Fitting a nanobody to a peptidylprolyl isomerase

A pocket lined with oily and aromatic side chains, ringed by loops that carry charges of both signs, poses a chemical problem. Covering the oily surface releases water, which is favorable, but any polar group buried along the way needs a new partner. The site here belongs to a peptidylprolyl isomerase from a bilaterian animal, and the binder is a nanobody. All structures and binding changes are computed rather than measured, reflecting how a structure prediction model rates each variant's interface.

The target sequence: MGVNVEVLSPGDGQTYPKTGQTVVVHYTGTLANGKKFDSSRDRGVPFKFKIGKGEVIKGWDQGVAQMCVGERARLTCPPEVAYGPRGHPGVIPPNATLIFDVELLKVE

The starting nanobody: QVQLQESGGGLVQAGGSLRLSCAVSGITFIITVAYWYRQAPGKQRELVAIITSDGRTKYADSAKGRFTISRDNTKNTVYLQMDNLKPEDTAVYYCNALIQLREYWGQGTQVTVSS

Structure prediction before any mutation:
């Protein structure tokens, strides 16, 4: 089904983002071999994007929409909802599954 | 809105030099990784050079020793210094960047190397 969403810590169970809203998250992204490729936590600044608008990979538009505020989840994004057969040379290999530890902080 | 704009292309004699720039606007975060690609007419687009956020670089064999990719994070700009240009370097050069989780492409700048 594309992205897999595994709850790591529950949220409020009520506040789910809707298409076009700005969501505020912290995340850590790793390759399947465990190598970190990006993290907002390392920068100390939460990441914001408009959900459902293609501002991020498809796995995030689909996966974060299933999270409620306060929730922390592991999103497993196979290449079809990530960067596909091309990847990003030097950072993301071809056909890579990406694993994100995402915490939904708020919806604005 | 995030935009990548290449500049610095043009006509140059073989053996000459050009410096391409890729200005990234509409962001407040650093570029995770940036690339220069090129595409000659009738050929596949090919990777020329890579630069990561920590400054590591890699080059295609055709570019090694002649081209240098660099970045200026205060200006959100990526550069390609091209030296000892050859007619075979004639192509449209494209800037490509991964910024956080999203990929962006520029429109391209023409480089023409005359013999």
């Amino acid at each position: 089904m594309g992205v897999n969403v595994e709850v790591l810590s529950p949220g409020d169970g009520q506040t789910y983002p809707k298409t076009g809203q700005t969501v505020v998250v912290h995340y850590t992204g790793t390759l399947a071999n465990g190598k970190k490729f990006d993290s907002s936590r390392d920068r100390g600044v939460p990441f914001k994007f408009k959900i459902g608008k293609g501002e991020v990979i498809k796995g995030w538009d689909q996966g974060v929409a299933q999270m409620c505020v306060g929730e922390r989840a592991r999103l497993t994004c196979p290449p079809e909802v990530a960067y596909g057969p091309r990847g990003h040379p030097g950072v993301i290999p071809p056909n890579a599954t990406l694993i994100f530890d995402v915490e939904l902080l708020k919806v604005e | 809105q995030v935009q990548l704009q290449e500049s610095g292309g043009g006509l140059v004699q073989a053996g000459g030099s050009l410096r391409l720039s890729c200005a990234v606007s509409g962001i407040t975060f650093i570029i995770t990784v940036a690339y220069w690609y090129r595409q000659a007419p009738g050929k596949q687009r090919e990777l020329v050079a890579i630069i990561t956020s920590d400054g590591r670089t890699k080059y295609a064999d055709s570019a090694k020793g002649r081209f240098t990719i660099s970045r200026d994070n205060t200006k959100n700009t990526v550069y390609l210094q091209m030296d000892n240009l050859k007619p075979e370097d004639t192509a449209v050069y494209y800037c490509n960047a991964l910024i956080q989780l999203r990929e962006y492409w520029g429109q391209g700048t023409q480089v023409t190397v005359s013999s």

Residues are numbered sequentially along each chain, without antibody conventions. Every mutation is in the nanobody, and each trial starts from, and is compared with, the best design so far, called the incumbent.

What does L98F do in CDR3, where Leu98 rests against the target's Tyr83 and His88? Predicted affinity is essentially unchanged, so the starting design stays. The variant has no reliable modelled pose, leaving the fit of the larger ring unknown.

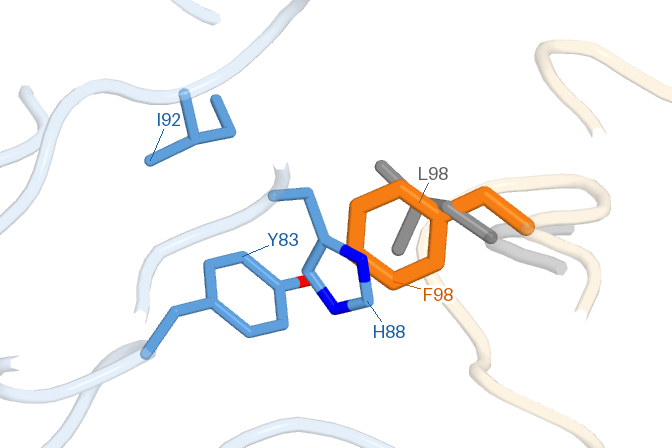
L98F beside target Tyr83, His88 and Ile92, with the old side chain in gray, the new one in orange and target residues in blue. Throughout, dashed lines are the polar contacts of just the one model drawn; the text goes by what most predictions agree on, which may be fewer bonds.

How does Y35L fare in CDR1? Tyr35 lies against target His88 and Pro89, hydrogen bonding to the histidine and to the proline's backbone. The mutation is predicted to diminish binding. Leucine's placement is uncertain, but it has no hydroxyl to make those bonds, which may explain the loss.

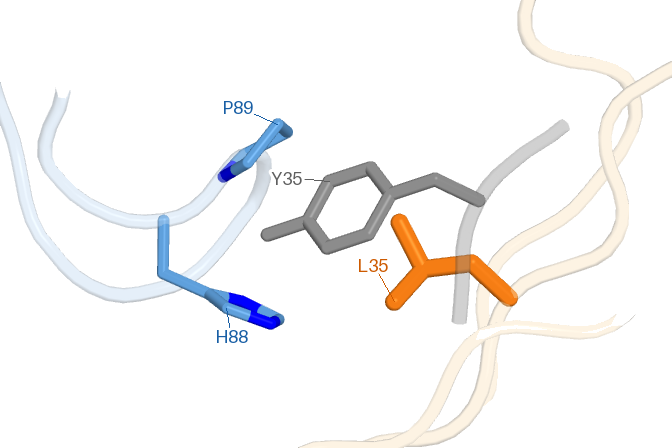
Y35L next to target His88 and Pro89.

What about E103Q, at a CDR3 glutamate that forms a salt bridge with target Arg86 and touches His88? Predicted affinity falls. No dependable pose emerges, though glutamine is so close to glutamate in shape that the missing charge is the likely cause.

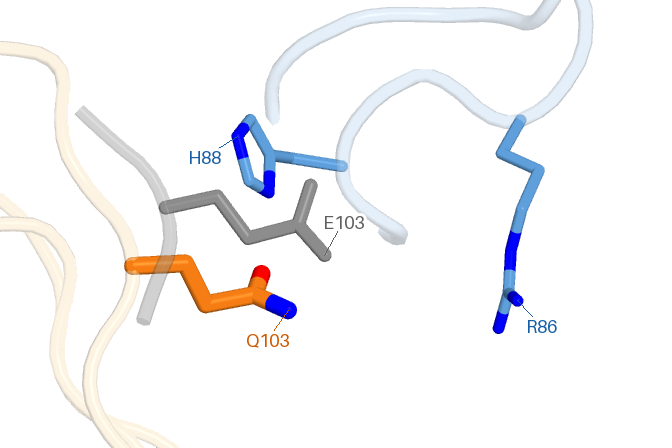
E103Q with target Arg86 and His88.

What happens with L101K? In CDR3, Leu101 reaches the target's Trp60 and Phe100, while its backbone hydrogen bonds to target Tyr83. The change is expected to reduce affinity. The new contacts are unclear, but burying a charge in an aromatic pocket would probably be costly.

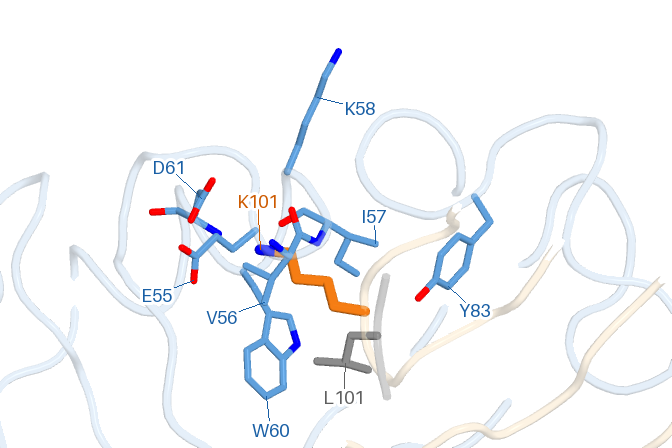
L101K laid onto the earlier design's pose, near target Val56, Ile57, Trp60 and Tyr83.

How does L98Q affect the leucine that leans on target Tyr83 and His88? It is predicted to diminish binding, and the variant cannot be placed with confidence. Since phenylalanine is tolerated here and glutamine is not, the position seems to prefer a nonpolar side chain.

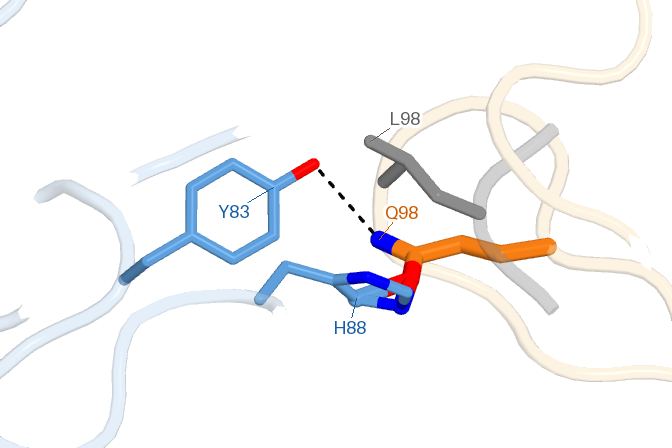
L98Q alongside target Tyr83 and His88.

What comes of pairing L101I with E103D? Leu101 touches target Trp60 and Phe100, and Glu103 pairs with target Arg86. Predicted affinity rises, and both mutations enter the incumbent. Ile101 keeps the backbone bond to target Tyr83 and now meets Tyr27, Phe47, Val56 and Ile57 as well as Trp60. Aspartate preserves the salt bridge and adds a hydrogen bond to target His88. Isoleucine's earlier branch may fill the pocket better, and the shorter acid may suit the rim, but their effects cannot be separated.

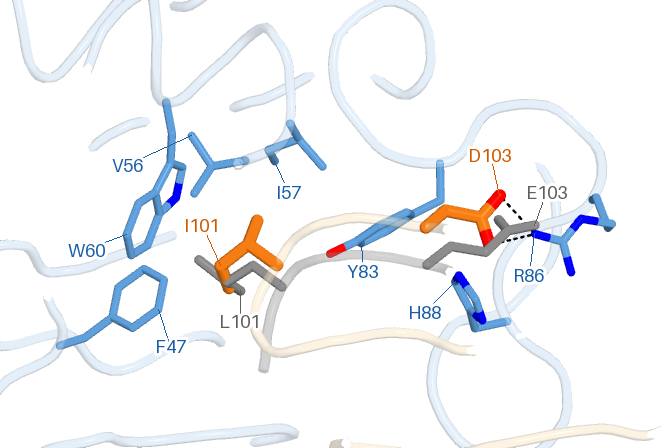
L101I and E103D among target Phe47, Val56, Ile57, Trp60, Tyr83, Arg86 and His88.

What if Y35D and R102Y come together? Tyr35 engages target His88 and Pro89, while Arg102 in CDR3 bonds to the backbone of target Gly54 and lies against Glu55. Predicted affinity falls sharply. With no trustworthy pose, one can only suggest that the pair loosens the grip on two target loops at once.

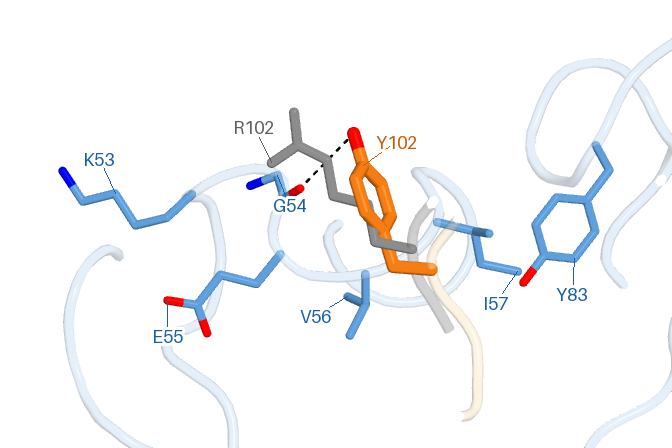
R102Y, one mutation of the pair, near target Lys53, Gly54, Glu55 and Val56.

How do T32L and Q100S fare together? Thr32 in CDR1 has no consistent partner, and Gln100 in CDR3 rests on target Phe47. The pair is predicted to boost binding and is carried forward. Leu32 reaches target Asp38, while Ser100 stays against Phe47 and hydrogen bonds to target Tyr27. The added packing, the smaller polar side chain or both could be responsible.

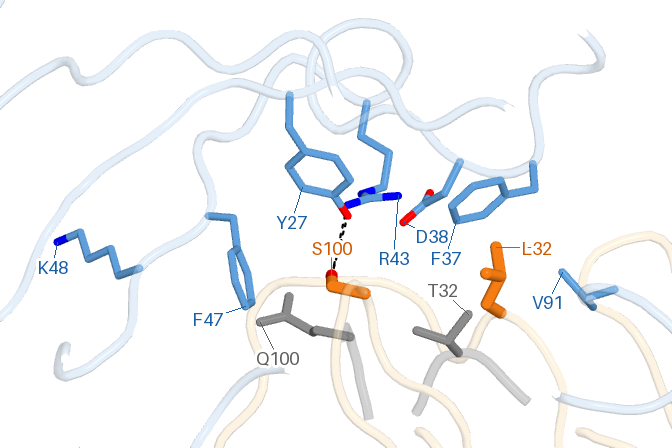
T32L and Q100S with target Tyr27, Phe37, Asp38, Arg43 and Phe47.

What does F29G do to a CDR1 ring that, in the incumbent, sits against target Phe47? It is expected to enhance affinity, and the incumbent takes the glycine. Gly29 only grazes that target residue, so contacts do not explain the gain. Perhaps the loop settles more easily with less bulk and a freer backbone.

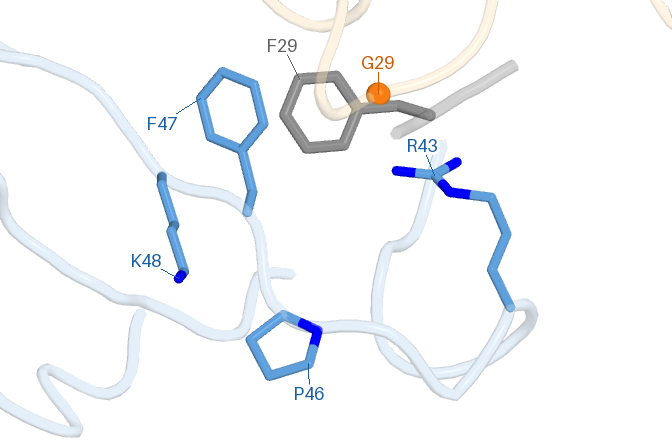
F29G near target Arg43, Pro46, Phe47 and Lys48.

What about Y35T, replacing the tyrosine that bonds to target His88 and the Pro89 backbone? Predicted affinity falls. Thr35 makes no lasting contact, although the nanobody's Ile50 and Arg102 pick up contacts with target Pro89 and Val56, respectively. Threonine has a hydroxyl but is probably too short to deliver it.

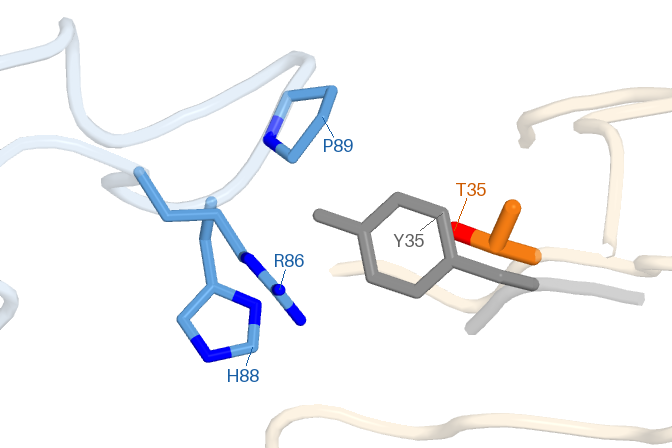
Y35T beside target Arg86, His88 and Pro89.

How does I30Y play out where Ile30 of CDR1 meets target Arg43? Predicted affinity rises, making this the incumbent. Tyr30 touches the same arginine. A flat aromatic ring can lie favorably against a positively charged guanidinium group, which is a plausible reason, though that geometry is not established here.

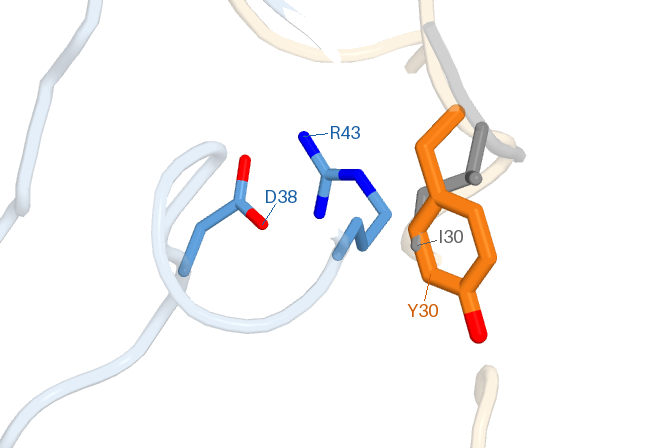
I30Y with target Asp38 and Arg43.

What follows from combining Y35T and I101L? Tyr35 holds target Pro89, and Ile101 sits among target Tyr27, Phe47, Val56, Ile57, Trp60 and Phe100. The combination is expected to reduce affinity greatly. Thr35 loses its hold, Leu101 misses target Ile57, and Ser100 gives up its bond to target Tyr27. New contacts from the nanobody's Leu47 to target Pro89 and from Asp103 to target His88 do not compensate. Y35T alone costs less in the preceding incumbent, hinting that both mutations contribute.

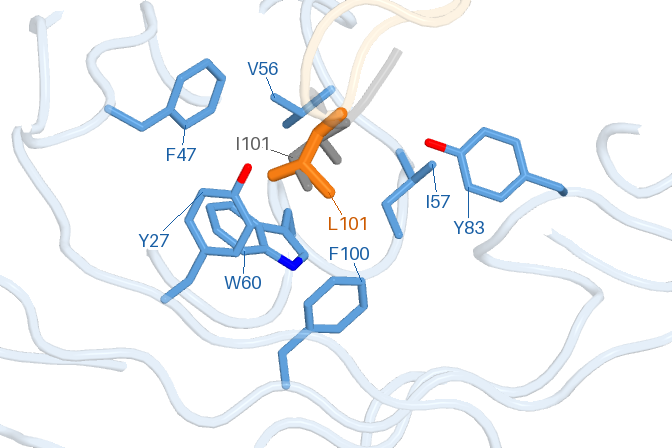
I101L, one mutation of the pair, amid target Tyr27, Phe47, Val56, Ile57 and Trp60.

What does R102Y do alone? Arg102 bonds to the backbone of target Gly54 and lies along Glu55 and Val56. The mutation is predicted to diminish binding. Tyr102 keeps the packing but loses the hydrogen bond, even as Tyr35 regains its interactions with target His88. Arginine likely suits this loop by offering both hydrogen bond donors and a positive charge near the glutamate.

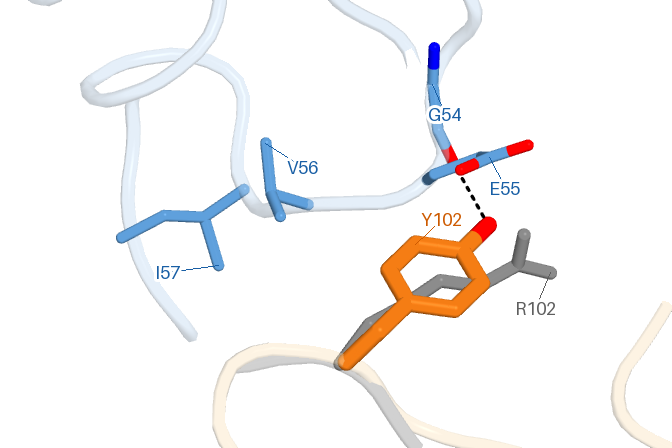
R102Y against target Gly54, Glu55, Val56 and Ile57.

What happens when G29F restores the ring at a glycine that just brushes target Phe47? Predicted affinity falls. Phe29 finds no stable partner, and the bond from Ser100 to target Tyr27 disappears. This agrees with the earlier trial at this position and again suggests an effect on loop shape.

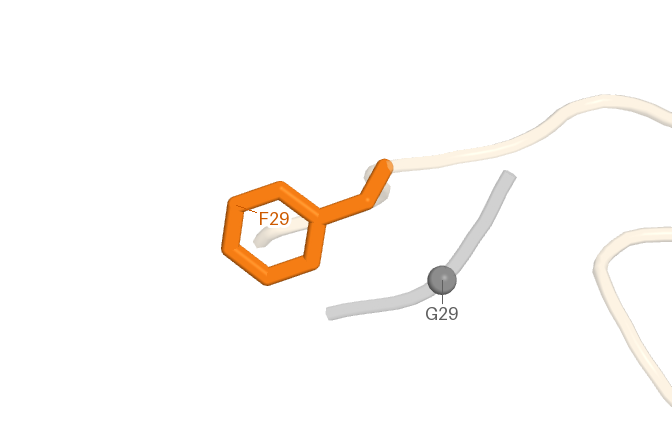
G29F with the old binder laid onto the new pose and no target residue close enough to draw.

How does I101G fare, at the isoleucine nestled among target Tyr27, Val56, Trp60 and their neighbors? It is predicted to diminish binding severely. Gly101 retains the backbone bond to target Tyr83 but none of the packing. Elsewhere, Ser100 loses its bond to target Tyr27 and Tyr35 gains one to target His88. The emptied pocket is the most likely cause.

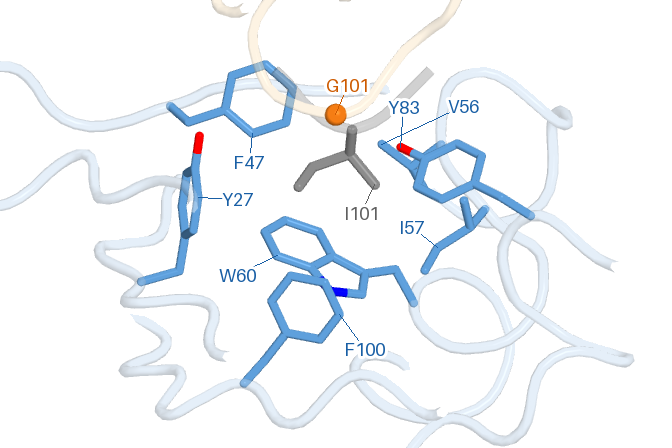
I101G surrounded by target Tyr27, Phe47, Val56, Ile57, Trp60, Tyr83 and Phe100.

What about I101T with D103E? Ile101 fills the pocket, while Asp103 pairs with target Arg86 and touches His88. Together they are expected to reduce affinity. Glu103 keeps those contacts. Thr101 adds a bond to the backbone of target Ile57, but its packing shrinks to Ile57 and Trp60, and Ser100 lets go of target Tyr27. Poorer filling of the pocket seems likely to matter, though the longer acid may share the blame.

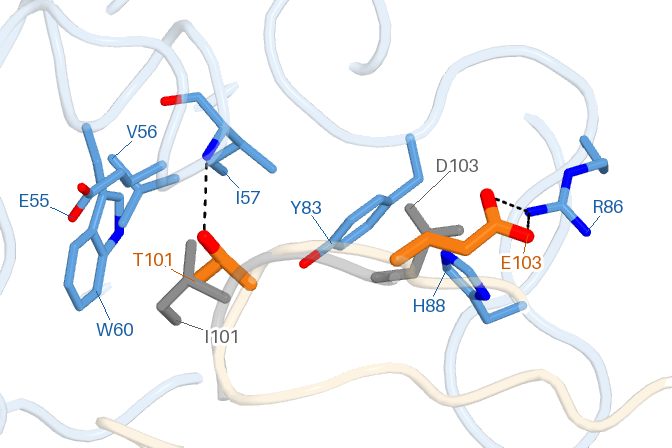
I101T and D103E with target Ile57, Trp60, Tyr83, Arg86 and His88.

What do T28A and I101L do together? Thr28 in CDR1 hydrogen bonds to the backbone of target Lys48, and Ile101 spans the pocket. Predicted affinity falls. Ala28 has no regular contact, Leu101 loses target Tyr27, Phe47 and Ile57, and the Ser100 hydrogen bond goes, while Tyr35 and Asp103 gain bonds to target His88. Leucine again appears to fit less fully, but this trial does not isolate it.

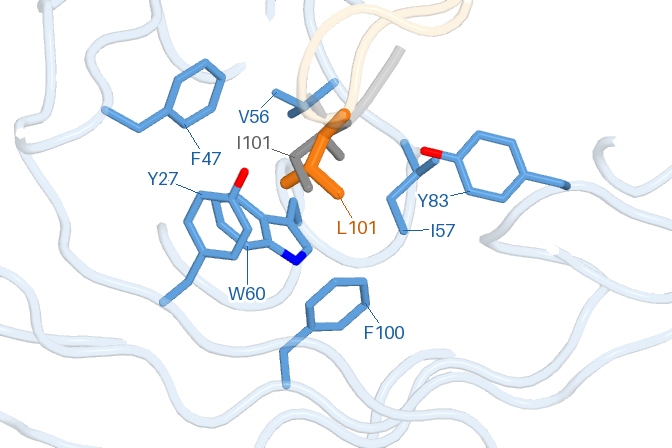
I101L, one mutation of the pair, with target Tyr27, Phe47, Ile57, Trp60 and Phe100.

How does T28K affect the threonine bonded to the backbone of target Lys48? It is predicted to boost binding and joins the incumbent. Lys28 only skims target Phe47 and Lys48, and both the threonine's hydrogen bond and the one from Ser100 to target Tyr27 are gone. The contacts do not account for this result.

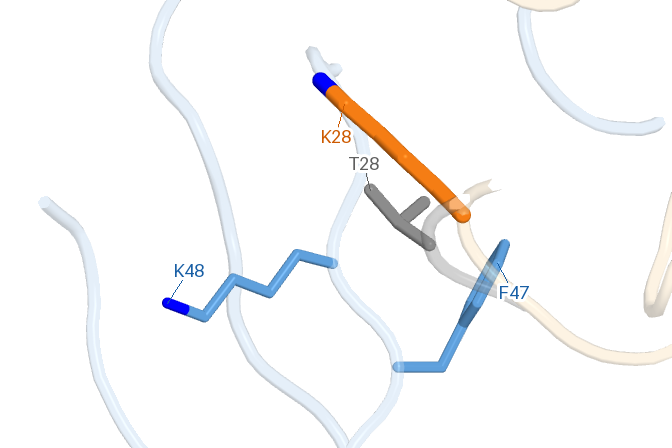
T28K near target Phe47 and Lys48.

That variant is the best overall. It carries T28K, F29G, I30Y, T32L, Q100S, L101I and E103D, its interface is modelled with confidence, and its predicted affinity is far above that of the starting nanobody.

The final sequence: QVQLQESGGGLVQAGGSLRLSCAVSGIKGYILVAYWYRQAPGKQRELVAIITSDGRTKYADSAKGRFTISRDNTKNTVYLQMDNLKPEDTAVYYCNALISIRDYWGQGTQVTVSS

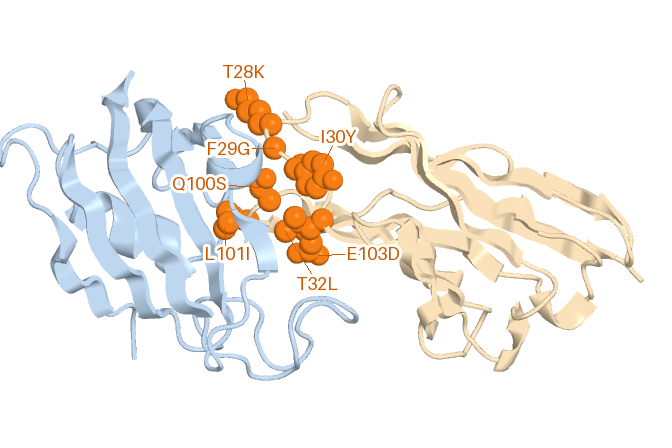
The whole final complex, with the target in pale blue, the binder in pale orange and side chains that differ from the start as orange spheres.

So what does this target want from a binder? The predictions favor a branched, nonpolar side chain at nanobody position 101, filling the pocket around target Trp60 while its backbone bonds to target Tyr83. Isoleucine appears in the best designs, although every comparison with leucine or threonine includes another mutation. Lysine and especially glycine are choices to avoid.

Around the pocket, the predictions favor matching the target's loops. The stretch from target Tyr83 to Pro89 is best served by a nonpolar residue at nanobody position 98, a long-reaching tyrosine at 35 and an acid at 103. That acid pairs with target Arg86, which in the final model also bonds to the nanobody's Asn96 and framework Tyr37. The loop at target Gly54 prefers arginine to tyrosine at nanobody position 102. Shortening Tyr35, neutralizing the acid or putting glutamine at 98 lowers predicted affinity.

At the edge of the site, the favored nanobody has glycine rather than phenylalanine at 29, tyrosine at 30 against target Arg43, and lysine at 28, with Leu32 and Ser100 supported only as a pair. Positions 28 and 29 improve the prediction while giving up contacts, so an interaction at the periphery is not always worth preserving.